Nanobody design against a bacterial secondary thiamine-phosphate synthase enzyme

The target, secondary thiamine-phosphate synthase enzyme: MQTLRVTTERHEEMVDITSEVRRAVRDNDWRDGALLVYCPHTTAAITVNEGADPDVQRDILTTLRRLVPLEGDYRHSEGNSDAHVKSSLTGCGQLVVVADGEVKLGTWQHVYFCEFDGPRSRNVWLQFLPGGA

The starting nanobody, numbered sequentially along the chain: QVQLVESGGGLVQAGGTLKLSCAASGSISIFHVMAWYRQAPGKQRELVASIYKKGRTNYADSVKGRFTISKDNAENTLYLRMNSLKPEDTAVYYCKATYITPYVYREYWGQGTQVTVSS

Modelled complex:
Amino acid sequence: MQTLRVTTERHEEMVDITSEVRRAVRDNDWRDGALLVYCPHTTAAITVNEGADPDVQRDILTTLRRLVPLEGDYRHSEGNSDAHVKSSLTGCGQLVVVADGEVKLGTWQHVYFCEFDGPRSRNVWLQFLPGGA
Amino acid sequence: QVQLVESGGGLVQAGGTLKLSCAASGSISIFHVMAWYRQAPGKQRELVASIYKKGRTNYADSVKGRFTISKDNAENTLYLRMNSLKPEDTAVYYCKATYITPYVYREYWGQGTQVTVSS
């Protein structure tokens, strides 16, 4: 397992970690299998989505903000219940295909760390699951 | 539009104390999170500390235990108390406030105040 450090700068933000994931696959010589990209934080998440148009990330965050408002009839004493809900809706992990030593993504796909309660210093766990060739 | 103005910077000897202030032109009680950032020459701007509307705080590892963020809603002012200052703390310090509703996401930045820590 390898740990990536992600520093987020905004309260809500999608950070493109695709390059760091590709570097980890290369540096560890992970050849064929699946890579678990895992967010060990309950107020952040991992998703795979379009990287070419920054309006896609803006639309995702804006829509999540409207669906799960900051203010509501929440009971959590930390006052960040919206971030916990957004984390559960988006998901804490993604499996990424690794074949022939390369991360296999569709043309538009990037791997994003989604911050819902920033700014923070965050971790991402990369766990390789070797597969059959 | 909200304006943020930092003050309290200056030259201080290592081991010294400074208190930075960030005065807002309007109510700070509306901001979901307020924060201090710093930027040293030739480096990227980095988070120093943040404080959320309900008082939860967060600190960069490099300043934890030495710096304290606080706010005073009545005075519309954000503070950063900096103890045990080191030359590595030399930077321009910026105040940031974030306003969030379901339809609006706005960030406001101050112009910065210089902190110089001599050895």
């Amino acid at each position: 397992m390898q740990t990536l450090r992600v520093t987020t700068e905004r309260h809500e933000e999608m950070v493109d970690i695709t390059s760091e994931v590709r570097r980890a696959v290369r540096d560890n010589d992970w050849r064929d299998g699946a890579l678990l990209v895992y967010c060990p934080h309950t107020t952040a998440a991992i998703t795979v989505n379009e990287g070419a148009d920054p309006d896609v990330q803006r639309d995702i965050l804006t829509t999540l903000r409207r669906l799960v408002p900051l203010e509501g009839d929440y009971r959590h004493s930390e006052g960040n219940s919206d971030a916990h809900v957004k984390s559960s809706l988006t998901g804490c992990g993604q499996l990424v295909v690794v074949a022939d030593g390369e991360v296999k993504l569709g043309t538009w796909q990037h791997v994003y760390f989604c911050e819902f309660d920033g700014p923070r210093s965050r971790n991402v766990w990369l766990q390789f699951l070797p597969g059959g060739a | 539009q909200v304006q943020l103005v930092e003050s309290g910077g200056g030259l201080v000897q290592a081991g010294g104390t400074l208190k930075l202030s960030c005065a807002a032109s309007g109510s700070i009680s509306i901001f979901h999170v307020m924060a201090w950032y710093r930027q040293a020459p030739g480096k990227q701007r980095e988070l120093v500390a943040s404080i959320y509307k309900k008082g939860r705080t967060n600190y960069a590892d490099s300043v934890k235990g030495r710096f304290t963020i606080s706010k005073d809603n009545a005075e519309n002012t954000l503070y950063l108390r900096m103890n045990s200052l080191k030359p590595e703390d030399t930077a321009v310090y910026y105040c940031k406030a974030t306003y969030i509703t379901p339809y609006v996401y706005r960030e406001y930045w101050g112009q910065g105040t210089q902190v110089t820590v001599s050895s």

Every structure and outcome here is computed, not measured, with each effect judged by comparing predicted interfaces.

1. The first round swaps V33L in CDR1, N58A in CDR2 and P102F in CDR3. V33 grazes target H11 and G118, N58 grazes target R120, and P102 rests on target R66. The combination is predicted to diminish binding, so the starting sequence remains the working design. No reliable pose emerges to show which swap is responsible.

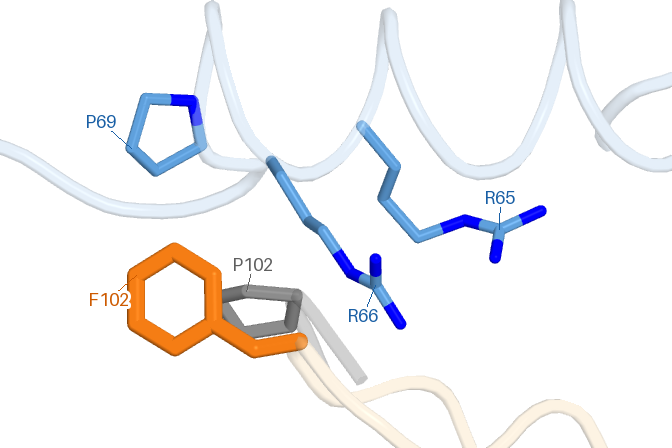
P102F (old side chain gray, new orange) beside target R65, R66 and P69 (blue). Dashes in these pictures mark polar contacts in a single prediction; the discussion ignores those that don't recur across predictions.

2. Y105F and E107W both lie in CDR3. Y105 packs against target R10, E12 and R65 and hydrogen-bonds to the H11 and E12 backbone, while E107 forms a salt bridge with target R10. Predicted binding diminishes sharply, and the pair is dropped. The pose is uncertain, but losing both a hydrogen-bonding hydroxyl and a complementary charge is a plausible cause.

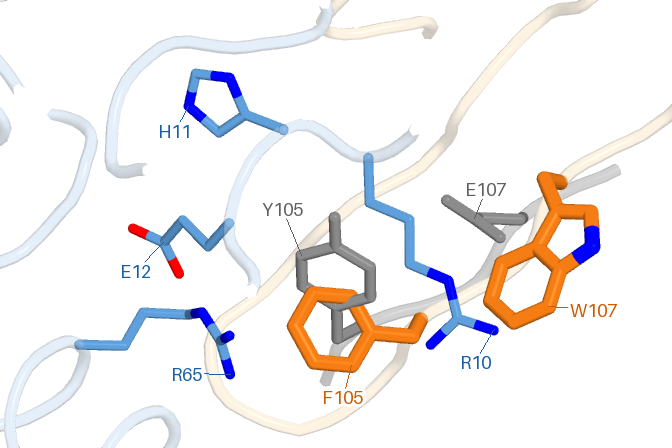
Y105F and E107W with target R10, H11, E12 and R65.

3. Y105F now comes with Y103F, whose tyrosine leans on target R66. These swaps are also predicted to diminish binding greatly, with no dependable pose. Since only hydroxyls are removed, suspicion falls on that of Y105, which reaches the target backbone, though it is not tested alone.

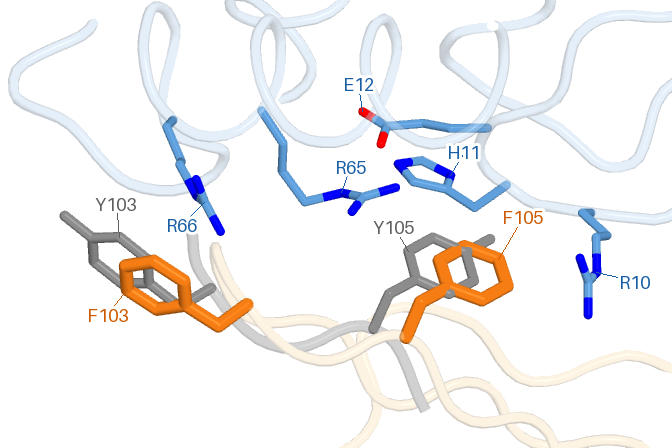
Y105F and Y103F with target R10, H11, E12, R65 and R66.

4. This round combines H32W in CDR1 with N58W, T98S and P102T. H32 hydrogen-bonds to target H11 and packs on H11 and L70; N58 skims target R120, P102 meets target R66, and T98 has no steady partner. The set is predicted to boost binding and becomes the working design. W32 keeps the histidine's contacts and extends to target E71, W58 packs on target R120, and the backbones of T101 and T102 bond to target R65. Broader rings and a loop freed of proline probably help, although the credit cannot be divided.

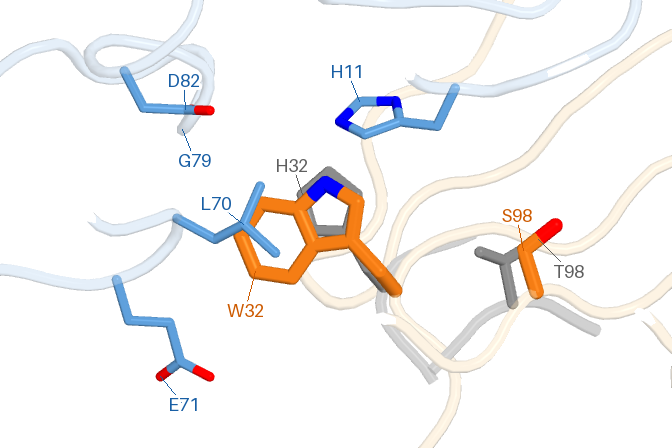
H32W and T98S near target H11, L70 and E71.

5. Next come R56P and T102V. In CDR2, R56 forms a salt bridge with target D117, bonds to the E78 backbone and packs on E78 and N80; T102 contacts target R65 and R66. Modelled binding is much diminished, and neither swap is kept. There is no trustworthy pose, but proline would remove the charge facing this acidic patch and could distort the loop.

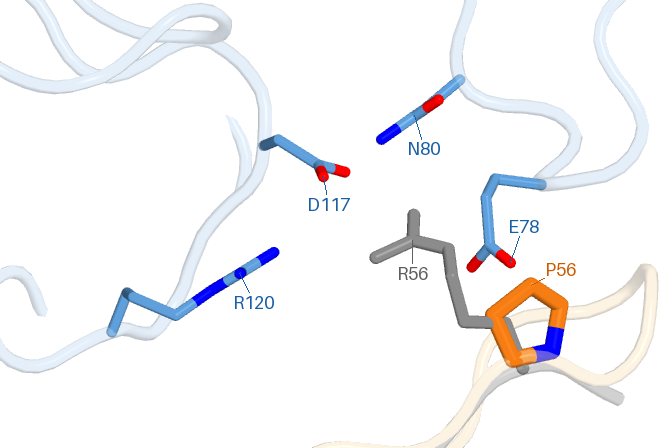
R56P, laid onto the earlier pose, with target E78, N80, D117 and R120.

6. S50Y and Y52N in CDR2 accompany Y103N and E107L. S50 brushes target P119, while Y52 packs on target H11 and bonds to R120 and the D117 and G118 backbone. Y103 now rests on target T62, and E107 pairs with target R10. The prediction is for greatly diminished binding, so the working design stands. Crowding at position 50 or the lost salt bridge could be responsible, but no convincing pose settles it.

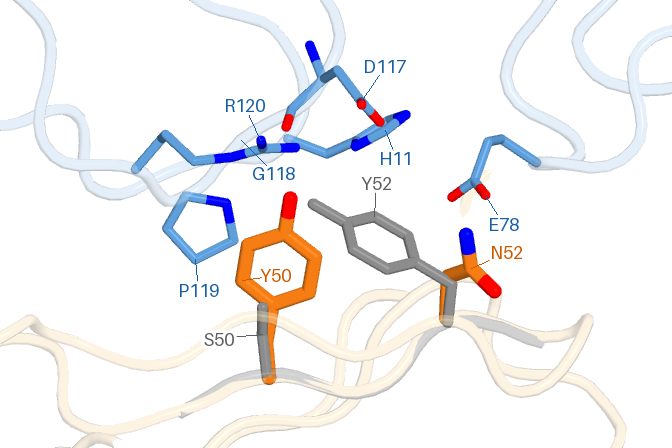
Y52N and S50Y, laid onto the earlier pose, near target H11, D117, G118, P119 and R120.

7. The swaps are W32L, V33W, Y52P and T101S. W32 covers target H11, L70 and E71, V33 lies lightly against target H11, G118 and P119, Y52 bonds around target D117, and the T101 backbone bonds to target R65. Together they are predicted to diminish binding severely and are discarded. The complex cannot be placed confidently; leucine would forfeit the hydrogen bond to target H11, and tryptophan may not fit at 33.

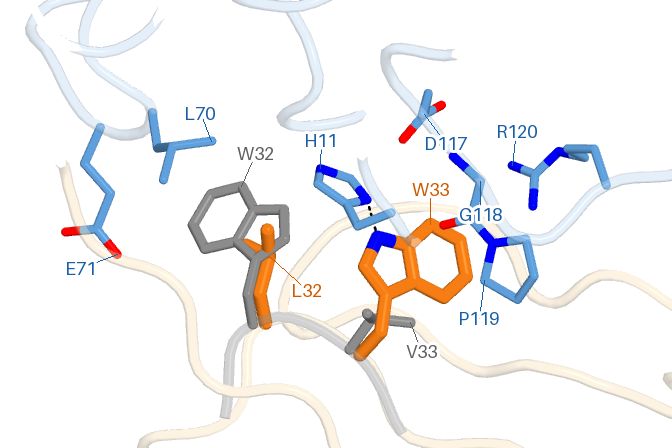
V33W and W32L near target H11, L70, E71, G118 and P119.

8. Y52S, I100E, T102E and Y105F go in together. Y52 and Y105 both bond to target backbone, I100 packs on target H11 and L70, and T102 sits against target R66. Again the model predicts far weaker binding, without a settled pose, and nothing carries forward. Putting a carboxylate on the nonpolar contact at 100 is one likely cost, and losing the Y105 hydroxyl another.

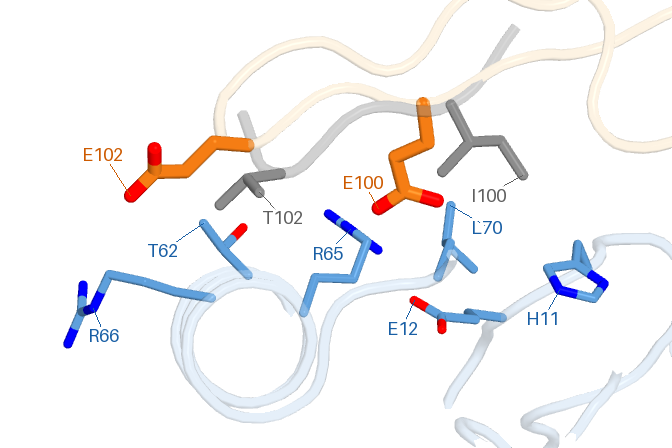
I100E and T102E, laid onto the earlier pose, near target H11, E12, R65, R66 and L70.

9. Y52H and E107D alter the tyrosine that bonds to target D117, G118 and R120 and the glutamate paired with target R10. The pair is predicted to boost binding and enters the working design. D107 preserves the salt bridge and S50 now packs on target P119, while H52 only grazes target H11 and D117. The tyrosine's hydrogen bonds thus appear dispensable, but the contacts do not readily explain the gain.

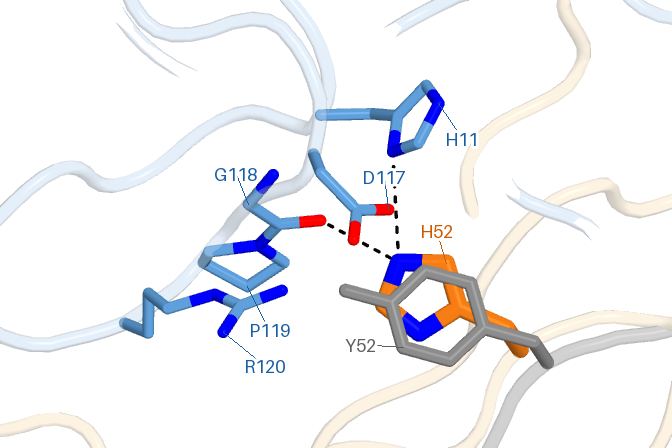
Y52H with target H11, D117, G118, P119 and R120.

10. This round tries K54T, R56H, W58E and I100H. K54 skims target G79, R56 pairs with target E78 and D117, W58 lies on target R120 and S121, and I100 on target H11, R65 and L70. A steep fall in predicted binding rules the set out. No reliable pose is found, though giving up both the arginine's charge and the tryptophan's broad face could well loosen CDR2.

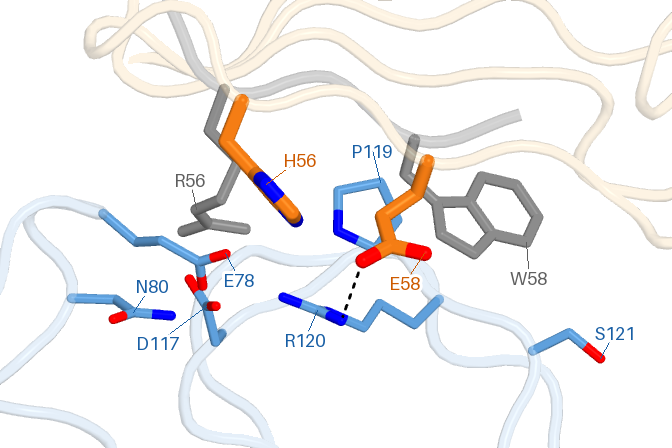
R56H and W58E near target E78, D117, R120 and S121.

11. I100E is paired with D107E, changing the isoleucine against target H11, R65 and L70 and the aspartate at target R10. The two are predicted to diminish binding heavily and are not retained. E100 gains a salt bridge to target R65, but loses the packing and approaches the like-charged target E12. E107 makes no steady contact. Because glutamate served at 107 earlier, I100E is the likelier culprit.

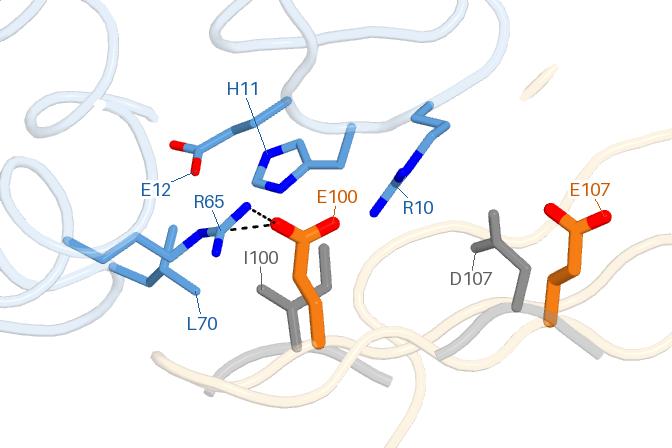
I100E and D107E with target R10, H11, E12, R65 and L70.

12. W32G and A35K change CDR1, where W32 covers target H11, L70 and E71 and A35 just reaches target P119. Computed binding diminishes drastically, leaving the working design unchanged. The pose is unresolved, but glycine would strip away the ring's contacts, and lysine brings bulk and charge to a probably tight spot.

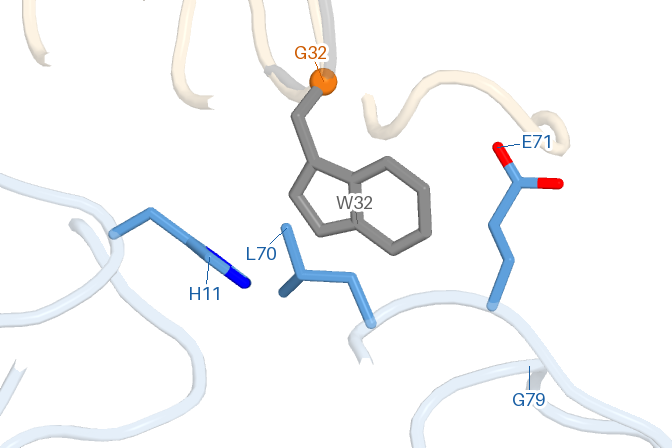
W32G, laid onto the earlier pose, with target H11, L70, E71 and G79.

13. W32H, H52Y, W58N and T102P restore starting residues. W32 currently reaches target H11, L70 and E71, H52 grazes target H11 and D117, W58 covers target R120 and S121, and T102 meets target R65 and R66. The reversal is predicted to diminish binding substantially and is set aside. Y52 regains its bonds to target backbone, but H32 loses target E71, N58 scarcely reaches target R120, and the backbone bonds to target R65 disappear. This suggests that the tryptophans and the freer loop, collectively, outweigh the tyrosine's bonds.

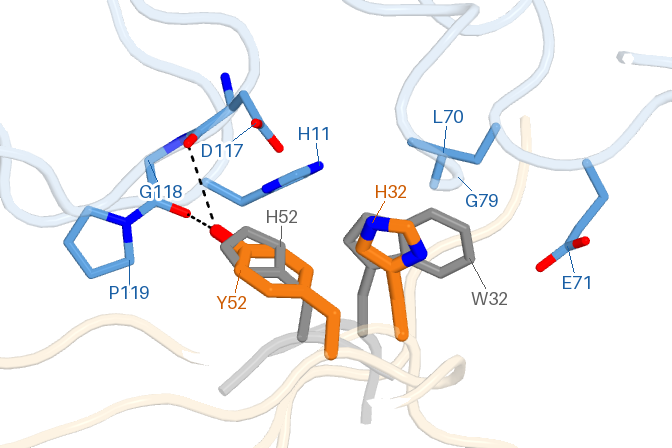
W32H and H52Y near target H11, L70, E71, D117 and G118.

14. Here the swaps are A35P, S50A and T102Q. A35 grazes target P119, S50 packs on it, and T102 packs on target R66 while its backbone bonds to R65. A boost in binding is predicted, and all three join the working design. Q102 both packs on target R66 and bonds to its backbone, A50 keeps target P119, and P35 has no steady contact. R56 adds a bond to the target D117 backbone, although framework Y37 and R45 lose polar contacts with target E9. Glutamine's reach may help, but its effect is not isolated.

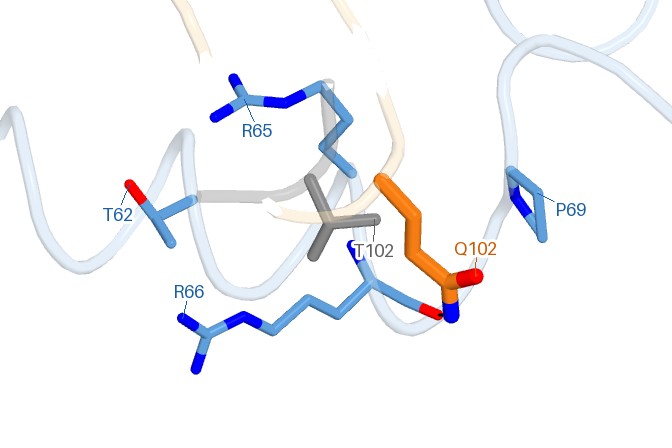
T102Q with target T62, R65, R66 and P69.

15. T101W and V104Q replace CDR3 residues beside target R65, which T101 bonds to through its backbone and V104 only brushes. Predicted binding is essentially unchanged, and the working design stays. Q104 bonds to target R58 and packs on target T62, but W101 finds no steady partner, and the bonds from W32 to target H11 and Q102 to target R66 are lost. Gains and losses seem to cancel.

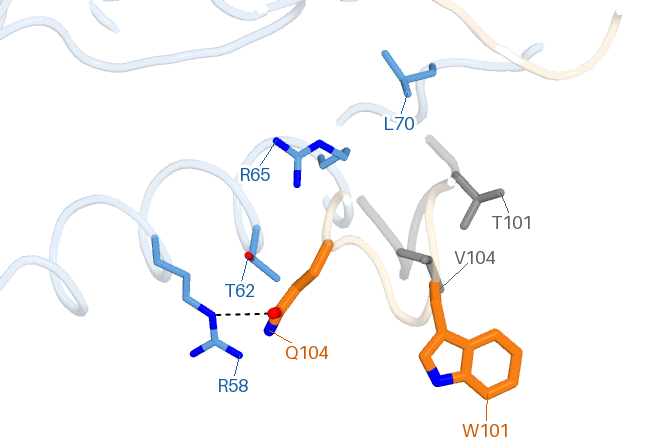
V104Q and T101W with target R58, T62, R65 and L70.

16. T101A, Y103F and Y105H also act on CDR3. The T101 backbone bonds to target R65, Y103 packs on target R66, and Y105 packs on target R10 and R65 while bonding to the H11 backbone. These are predicted to diminish binding and are left out. A101 keeps the backbone bond, and F103 shifts to target T62. H105 contacts target R10 and H11 but loses the bond to the H11 backbone, perhaps because it lacks tyrosine's reach.

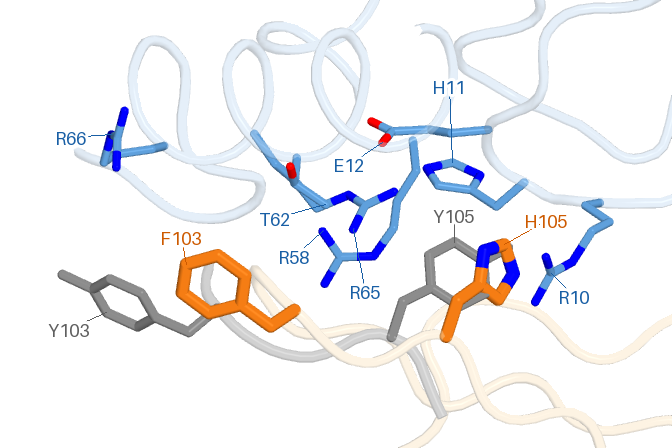
Y105H and Y103F near target R10, H11, T62, R65 and R66.

17. W32Y, H52Y and Q102P change the ring on target H11, L70 and E71, the histidine hovering near target D117 to P119, and the glutamine on target R66. Predicted binding diminishes markedly, so none is adopted. Y32 retains only target L70, and P102 loses its hold on target R66. Y52 bonds to target R120 and the P119 backbone, which apparently does not compensate.

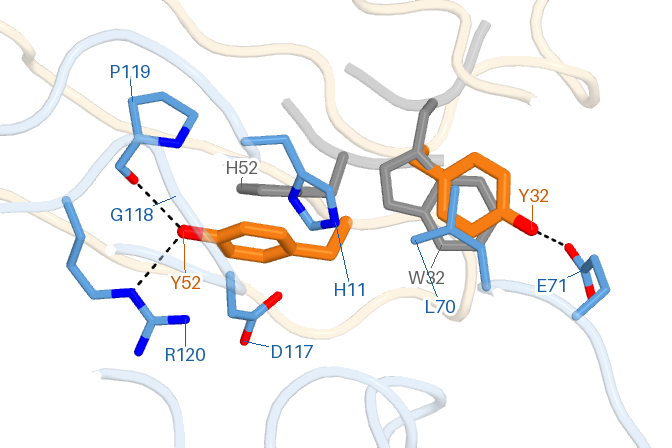
W32Y and H52Y near target H11, L70, E71, P119 and R120.

18. This round brings V33N, K53V, K96Y and Y105M. V33 brushes target H11 and P119, K53 forms a salt bridge with target E71, K96 sits near the like-charged target R10, and Y105 bonds to the target H11 backbone. The set is predicted to diminish binding greatly and is dropped. With no credible pose, the lost salt bridge and tyrosine hydroxyl are only suspects.

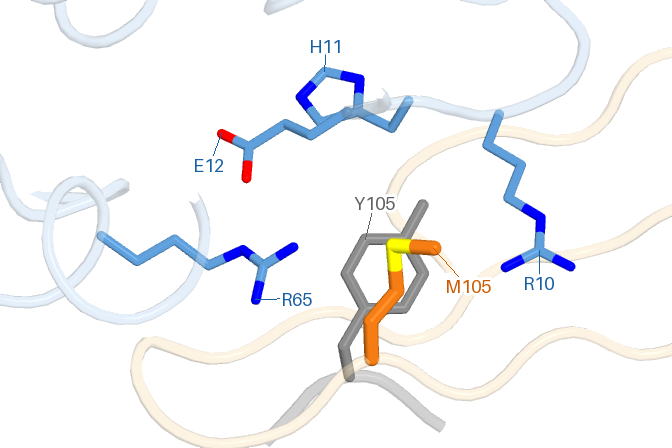
Y105M with target R10, H11, E12 and R65.

The best design is that of round 14, with a confidently modelled interface and predicted binding far above the start. It carries H32W, A35P, S50A, Y52H, N58W, T98S, P102Q and E107D.

Its sequence: QVQLVESGGGLVQAGGTLKLSCAASGSISIFWVMPWYRQAPGKQRELVAAIHKKGRTWYADSVKGRFTISKDNAENTLYLRMNSLKPEDTAVYYCKASYITQYVYRDYWGQGTQVTVSS

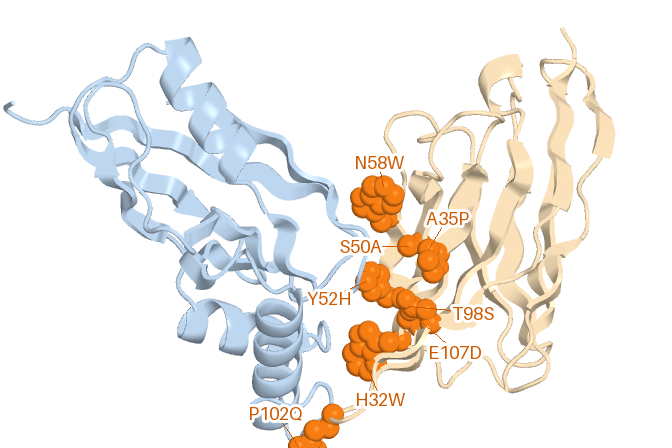
The final complex, target pale blue and nanobody pale orange, with side chains that differ from the start as orange spheres.

The predictions favor a binder that covers target H11 and L70 with tryptophan at 32 and a nonpolar side chain such as isoleucine at 100. They favor another tryptophan at 58 across target T7, P119 and R120, with a small residue at 50 against P119 and histidine nearby at 52. Complementary charges surround this packing: binder K53 with target E71, binder R56 with target D117, and an acid at 107, aspartate in the best design, with target R10. In CDR3, they favor tyrosine at 105 to reach the target H11 backbone, and glutamine at 102 in a loop able to bond to target R65 and R66.

The changes they disfavor are shrinking either tryptophan, placing an acid at 100, restoring proline at 102, replacing Y105, and removing those paired charges. Because every round combines swaps, these preferences are inferred from combinations and are not proven residue by residue.